Engineer: The target is a NUDIX domain-containing protein from Actinomycetota: MPPGSIRSCCRVTVKARTSSNDLGSSRERSTSTGHSNTMSDRPQLCVGAVTVSAGRLLLVQRGTQPGRGLWSLPGGRVEFGETLAEACVRELLEETGIEGVCGELIGWVERVSGDHHFVILDFAVTAFGLDSPRAASDAADARWVPIDEVTDLPLVGGLAEFLYDHRIIATIS

The starting design is an 83-residue minibinder: RPPTYGELRRRITRAHERRMAELEERLAANAGDGRAAAEILQQIADAVANFEKVLISLRRQFAQRYRGRGLPPMAPDFDKQFQ

Predicted complex (target, then binder):
Amino acid sequence: MPPGSIRSCCRVTVKARTSSNDLGSSRERSTSTGHSNTMSDRPQLCVGAVTVSAGRLLLVQRGTQPGRGLWSLPGGRVEFGETLAEACVRELLEETGIEGVCGELIGWVERVSGDHHFVILDFAVTAFGLDSPRAASDAADARWVPIDEVTDLPLVGGLAEFLYDHRIIATIS
Amino acid sequence: RPPTYGELRRRITRAHERRMAELEERLAANAGDGRAAAEILQQIADAVANFEKVLISLRRQFAQRYRGRGLPPMAPDFDKQFQ
Repeated sequence: MPPGSIRSCCRVTVKARTSSNDLGSSRERSTSTGHSNTMSDRPQLCVGAVTVSAGRLLLVQRGTQPGRGLWSLPGGRVEFGETLAEACVRELLEETGIEGVCGELIGWVERVSGDHHFVILDFAVTAFGLDSPRAASDAADARWVPIDEVTDLPLVGGLAEFLYDHRIIATIS
Repeated sequence: RPPTYGELRRRITRAHERRMAELEERLAANAGDGRAAAEILQQIADAVANFEKVLISLRRQFAQRYRGRGLPPMAPDFDKQFQ
């Protein structure tokens, strides 16, 4: 099993309907239906993009609750009709404006709580387009962060461990 | 709608060509500065390696999408289960 599977980051929470808030009618904000228990009873499939270029990791800052201000990988839910690679590249582009091509699976993580069940597959992505990211969608910021400065940011829970376990960062060692 | 293989390959190739042209111009401008030239040569090598890596990844990305063209999936019968 991947070493980061239990304590990994909640990238789906940043992109998934965690921001739908249980405060009032959040069901209507998620989808046009949603009162069937079929979709809410299933693990939700998500992807994340590990994009490294010139010694820097591409990260996005969450702009909405919960977890506003925390940094995570670009990513989100796989939509009907997409392959994993297509979803990964789409989410990267939507959140950061960076074009890339999806490579190998780095690892996966599971986030299981009382009202969420997410399976998040994180892929290596190779950027080929623009130099500067621009935050879009739910992100408040998007940044190429020097690898040795990644842990200086307030990361979503479990992300630092995942990156260390897969040798993307050296951490404080 | 996601771009086609040809569209994406063209974008990748043009981006690579622009980057190489910029780096080669910078190398020529710094030919008399051995340290700067060495750094630029390293950036050129990195750009070439990145281009090769991107093209490999591009083919993998689209191999899964093209299974209906007669390219077999990893498990040919797998797709029948999800018709």

Analyst: Every structure and every verdict on binding here is computed, not measured.

Engineer: The first round is I12L+Q61R. What happens?

Analyst: The variant is less likely to bind, by the model. In the starting binder, Ile12 on helix 1 rests against target Phe128, while Gln61 on helix 2 touches target Ala85 and Val101 and hydrogen-bonds to the Cys102 backbone. The variant cannot be placed reliably, so its contacts are unknown, and neither edit can be blamed alone. The start remains the incumbent.

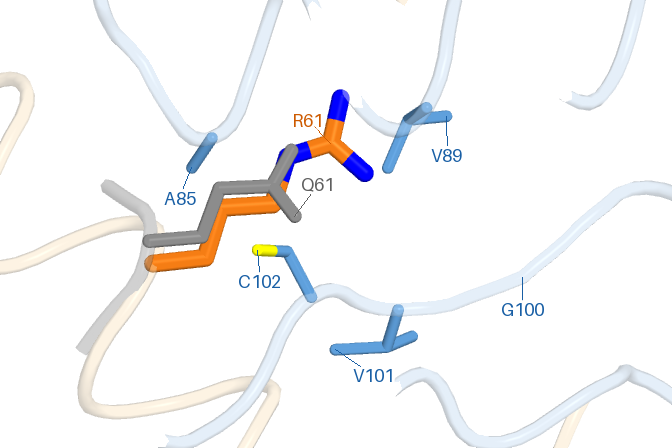
Q61R near target Ala85, Val101 and Cys102, with the old side chain gray, the new one orange and target residues blue. In every panel, a dashed line is a polar contact in that particular model; the discussion ignores those that don't recur across predictions.

Engineer: How about A15V+K53G?

Analyst: Predicted binding is about the same, and neither edit is kept. Binder Ala15 on helix 1 only grazes target Phe128, as does Lys53 on helix 2 with target Thr126, so there may be little to lose. The variant's placement is uncertain, however, which leaves that reading tentative.

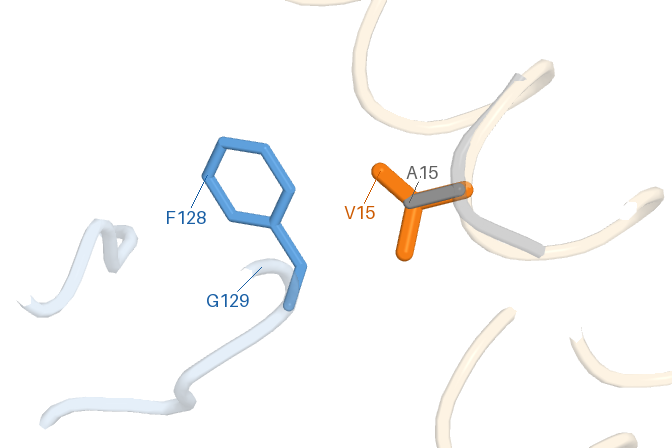
A15V, laid onto the earlier design's pose, with target Phe128 and Gly129.

Engineer: And K53Q+A75G?

Analyst: The model sees no real difference. Binder Gln53 settles against target Thr126 more fully than the lysine does, while binder position 75, in a loop, has no lasting contact as alanine or glycine. The closer fit brings no evident benefit, and the incumbent stays.

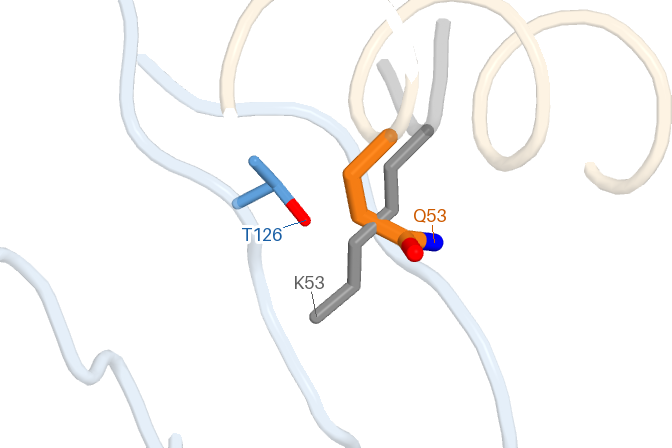
K53Q beside target Thr126.

Engineer: What does V54I do on helix 2?

Analyst: Expected affinity is essentially unchanged. Binder Val54 lies against target Thr126 and Phe128, and the larger isoleucine also reaches Val101. Meanwhile, binder Asn50 loses its hydrogen bond to the backbone of target Ala127. The gain and loss may cancel, and the edit is not retained.

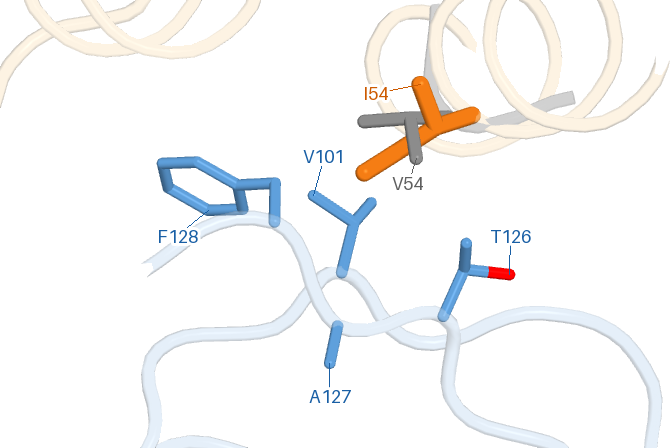
V54I with target Val101, Thr126, Ala127 and Phe128.

Engineer: Farther along that helix, how does R65I fare?

Analyst: The modelled interface improves greatly, making this the new incumbent. Binder Arg65 forms a salt bridge with target Glu86 and a hydrogen bond to the Gly81 backbone. After the edit, Ile65 leans on Glu86, and binder Arg69 takes over both polar contacts. The likely advantage is that the binder adds nonpolar packing while an arginine one helical turn away still satisfies the same partners.

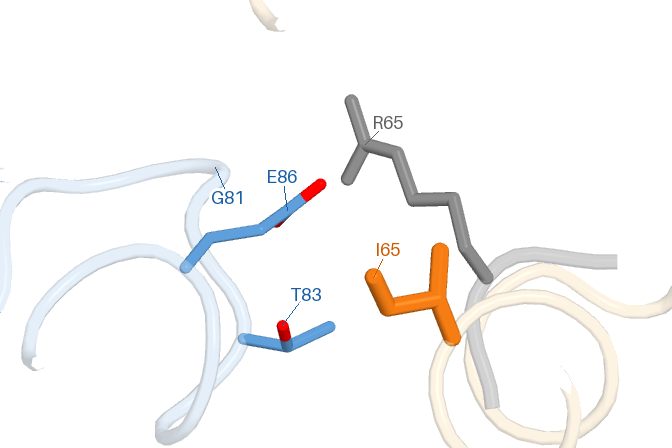
R65I with target Gly81, Thr83 and Glu86.

Engineer: With that in place, what about L58I+Q61L?

Analyst: The pair is computed to be unfavorable and is dropped. Binder position 58 touches target Val101 either way. Leu61 also keeps Val101, but loses the glutamine's contact with target Ala85 and its hydrogen bond to the Cys102 backbone. Elsewhere, binder Ala15 gains contact with target Phe128, and binder Arg69 loses its bond to target Gly81. Leucine's side chain cannot hydrogen-bond, a plausible cost, though this round does not separate the edits.

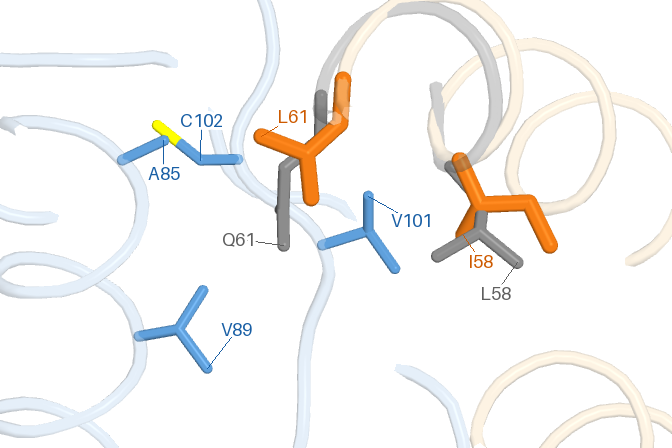
L58I+Q61L with target Ala85, Val89, Val101 and Cys102.

Engineer: What comes of R11L on helix 1?

Analyst: It is expected to reduce affinity sharply. In the incumbent, binder Arg11 makes a salt bridge with target Glu99 and lies against Phe128. Leucine has no charge to pair with the glutamate, which may explain the drop, although the variant has no dependable pose to inspect. Arg11 stays.

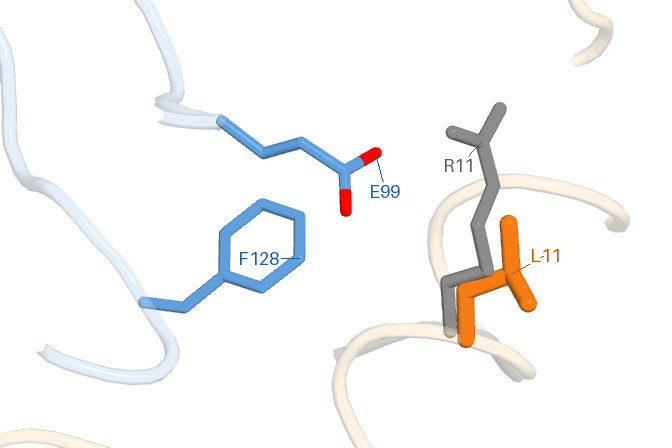
R11L, laid onto the earlier design's pose, with target Glu99 and Phe128.

Engineer: And R60I on helix 2?

Analyst: By the model, this design is far more likely to bind, and it becomes the incumbent. Binder Arg60, salt-bridged to target Glu104 at the start, only brushes it going into this round. Ile60 fits against both Gly103 and Glu104. Binder Gln64 gains a hydrogen bond to the target's Gly103 backbone, binder Ser57 gains one to target Thr126, and binder Val54 reaches target Val101, though binder Gln61 leaves target Ala85. Replacing a long, loosely engaged side chain with a compact one may let the helix seat better.

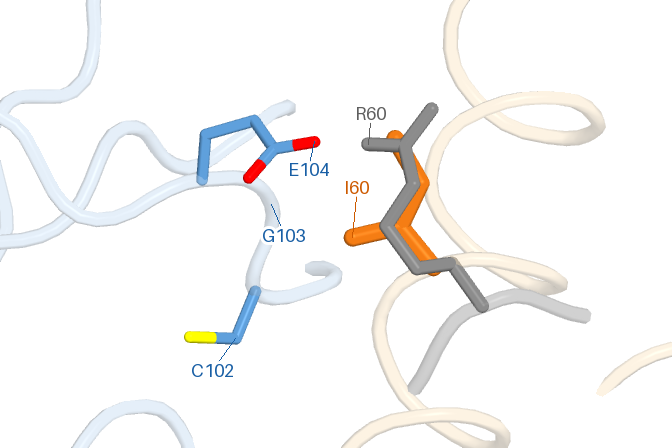
R60I with target Cys102, Gly103 and Glu104.

Engineer: How does R11F compare with that design?

Analyst: The modelled interface deteriorates severely, so the edit is discarded. No trustworthy placement emerges. An aromatic ring could in principle pack with target Phe128, but it cannot replace the salt bridge from binder Arg11 to target Glu99. Taken with the leucine result, this suggests that hydrophobic bulk is no substitute for the charge here.

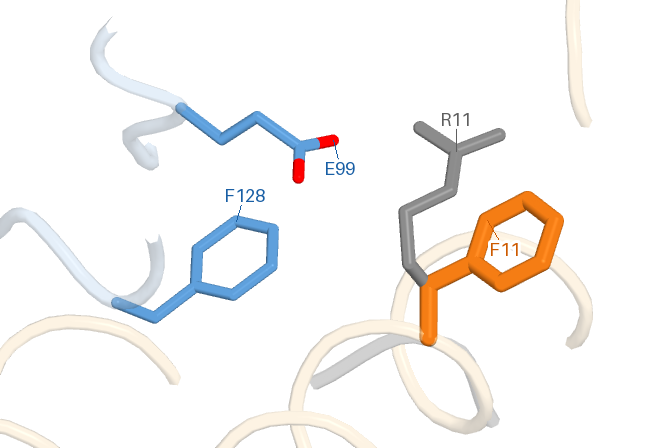
R11F, laid onto the earlier design's pose, with target Glu99 and Phe128.

Engineer: What about Q64I on helix 2?

Analyst: That is computed to be strongly unfavorable. Binder Gln64 hydrogen-bonds to the backbone of target Gly103, whereas Ile64 contacts target Ala85 instead. Binder Val54 also slips off target Val101. The new nonpolar contact apparently cannot make up for an amide that satisfies an exposed backbone group. The incumbent keeps Gln64.

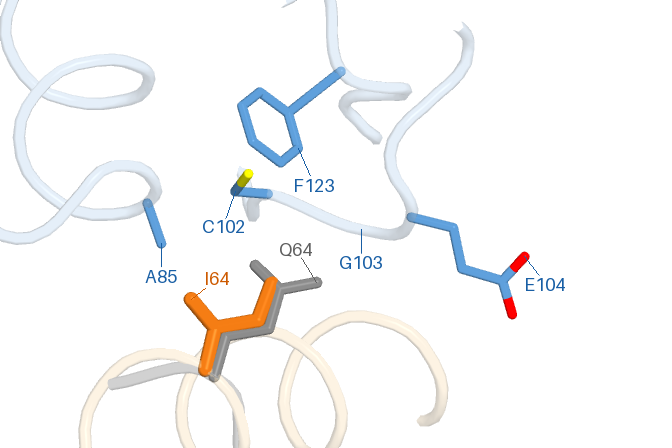
Q64I with target Ala85, Cys102, Gly103, Glu104 and Phe123.

Engineer: What is the result for V54A+G68A, both on helix 2?

Analyst: Together they are expected to enhance affinity, and both carry forward. Binder Val54 sits against target Val101, Thr126 and Phe128, while Ala54 merely skims the first two. Binder Ala68 lightly touches target Thr83, where glycine has no steady partner. Binder Leu58 and Gln61 also lose their packing with target Val101. These contacts do not explain the gain. Alanine generally stabilizes helices better than glycine or valine, which might contribute, but neither edit can take the credit alone.

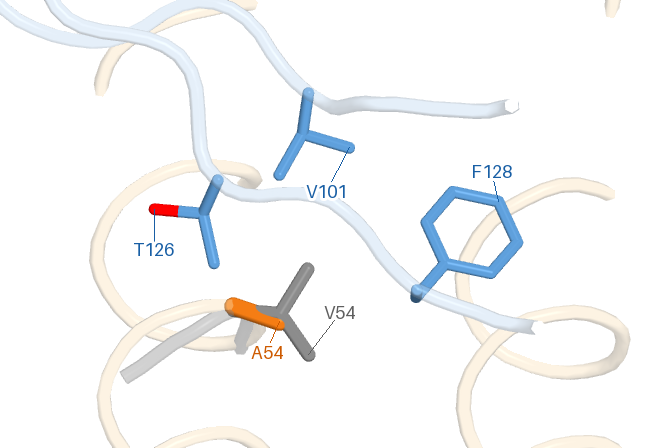
V54A with target Val101, Thr126 and Phe128.

Engineer: And A15L+S57F?

Analyst: Predicted binding holds level, so the incumbent stands. Binder Leu15 presses on target Phe128, which alanine only grazes. On helix 2, Phe57 gives up the serine's hydrogen bond to target Thr126 and spreads over target Val101, Cys102, Gly103, Ala124, Val125 and Thr126. Binder Leu58 regains target Val101 too. The broader contact brings no net benefit, perhaps because the lost hydrogen bond offsets it.

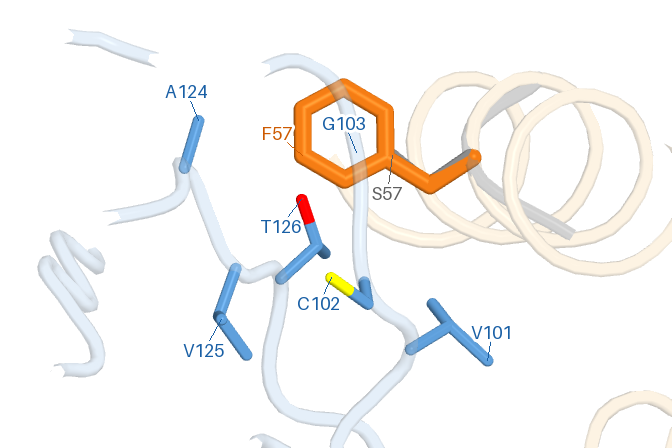
S57F with target Val101 to Gly103 and Ala124 to Thr126.

Engineer: What does I12A do on helix 1?

Analyst: Binding becomes less likely, by the model, and Ile12 is retained. Binder Ala12 still meets target Phe128, and binder Leu58 picks up target Val101, so no lost partner accounts for the result. Alanine presumably covers less of the aromatic ring than isoleucine does.

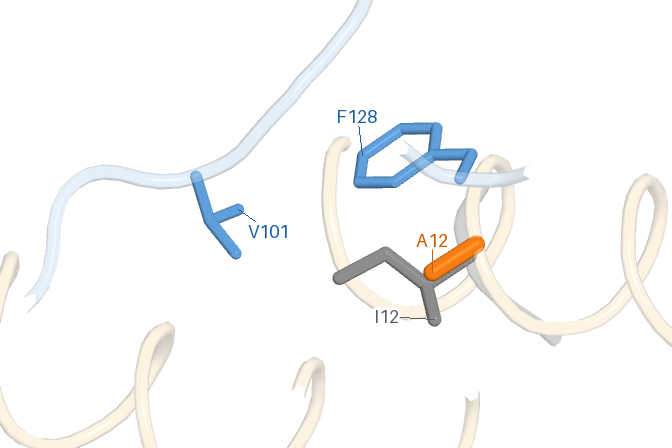
I12A with target Val101 and Phe128.

Engineer: How does A75G fare on its own?

Analyst: It is computed to be neutral and is not adopted. Neither residue at this binder loop position engages the target steadily. Elsewhere, binder Arg19 forms a salt bridge with target Asp131, but binder Glu22 brings a like charge close to that same aspartate, so attraction and repulsion may balance.

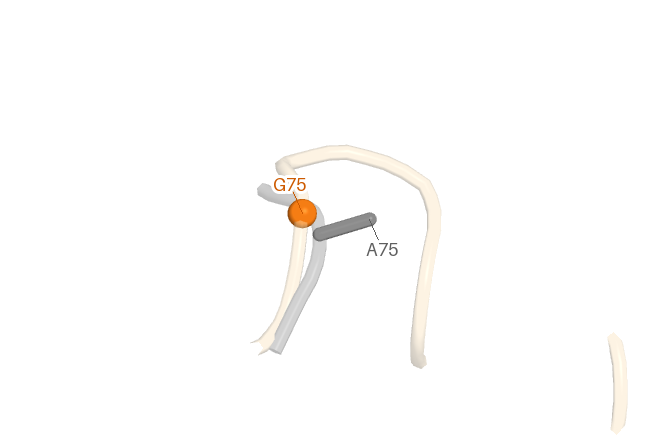
A75G, with no target residue close enough to be drawn.

Engineer: And Y66R?

Analyst: The modelled interface neither improves nor deteriorates appreciably. Binder position 66 is on helix 2, but neither tyrosine nor arginine makes lasting contact with the target, which probably explains the indifference. The incumbent is unchanged.

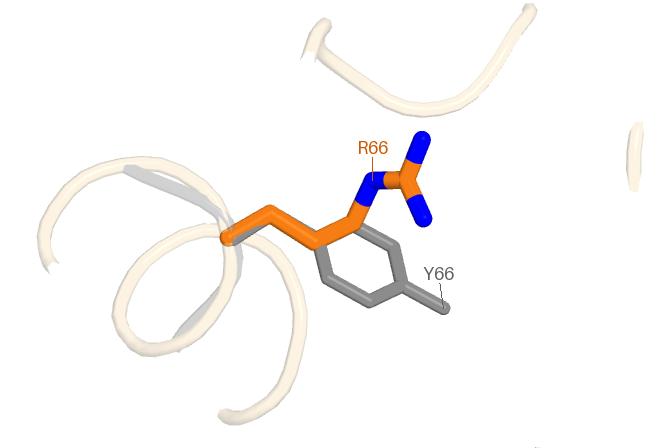
Y66R, with no target residue near enough to be shown.

Engineer: Which design is best overall?

Analyst: The one carrying V54A+R60I+R65I+G68A. Its interface is predicted with confidence, and by the model it is far more likely to bind than the start. Its sequence is: RPPTYGELRRRITRAHERRMAELEERLAANAGDGRAAAEILQQIADAVANFEKALISLRIQFAQIYRARGLPPMAPDFDKQFQ

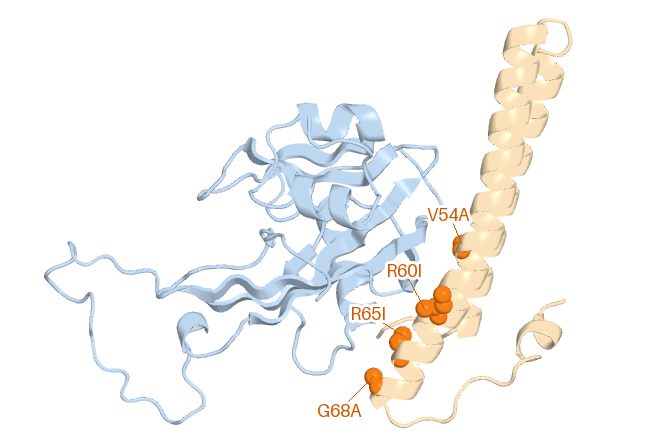
The whole final complex, with the target pale blue, the binder pale orange and side chains that differ from the start as orange spheres.

Engineer: So what does this target want from a binder?

Analyst: The predictions favor a helix laid along the target's strands, mixing compact nonpolar side chains with hydrogen bonds to exposed backbone. The largest computed gains come from binder Ile60 against target Gly103 and Glu104, and binder Ile65 against target Glu86, with binder Arg69 pairing with that glutamate and bonding to Gly81. Amides appear to suit binder positions 50, 61 and 64, which bond to the backbone of target Ala127, Cys102 and Gly103 respectively, with the clearest evidence at 64. Binder Lys53 and Ser57 meet target Thr126 but seem tolerant of change, and alanines at binder positions 54 and 68 are favored as a pair.

On helix 1, the predictions favor Arg11 opposite target Glu99 and a sizeable hydrophobic residue, Ile12, on target Phe128, which binder Leu8 also covers. They argue against making Arg11 or Gln64 nonpolar, shrinking Ile12 and, less certainly, replacing Gln61. Added bulk alone brings no expected gain, so before swapping a polar residue for a hydrophobic one, check whether its target partner would be left unsatisfied.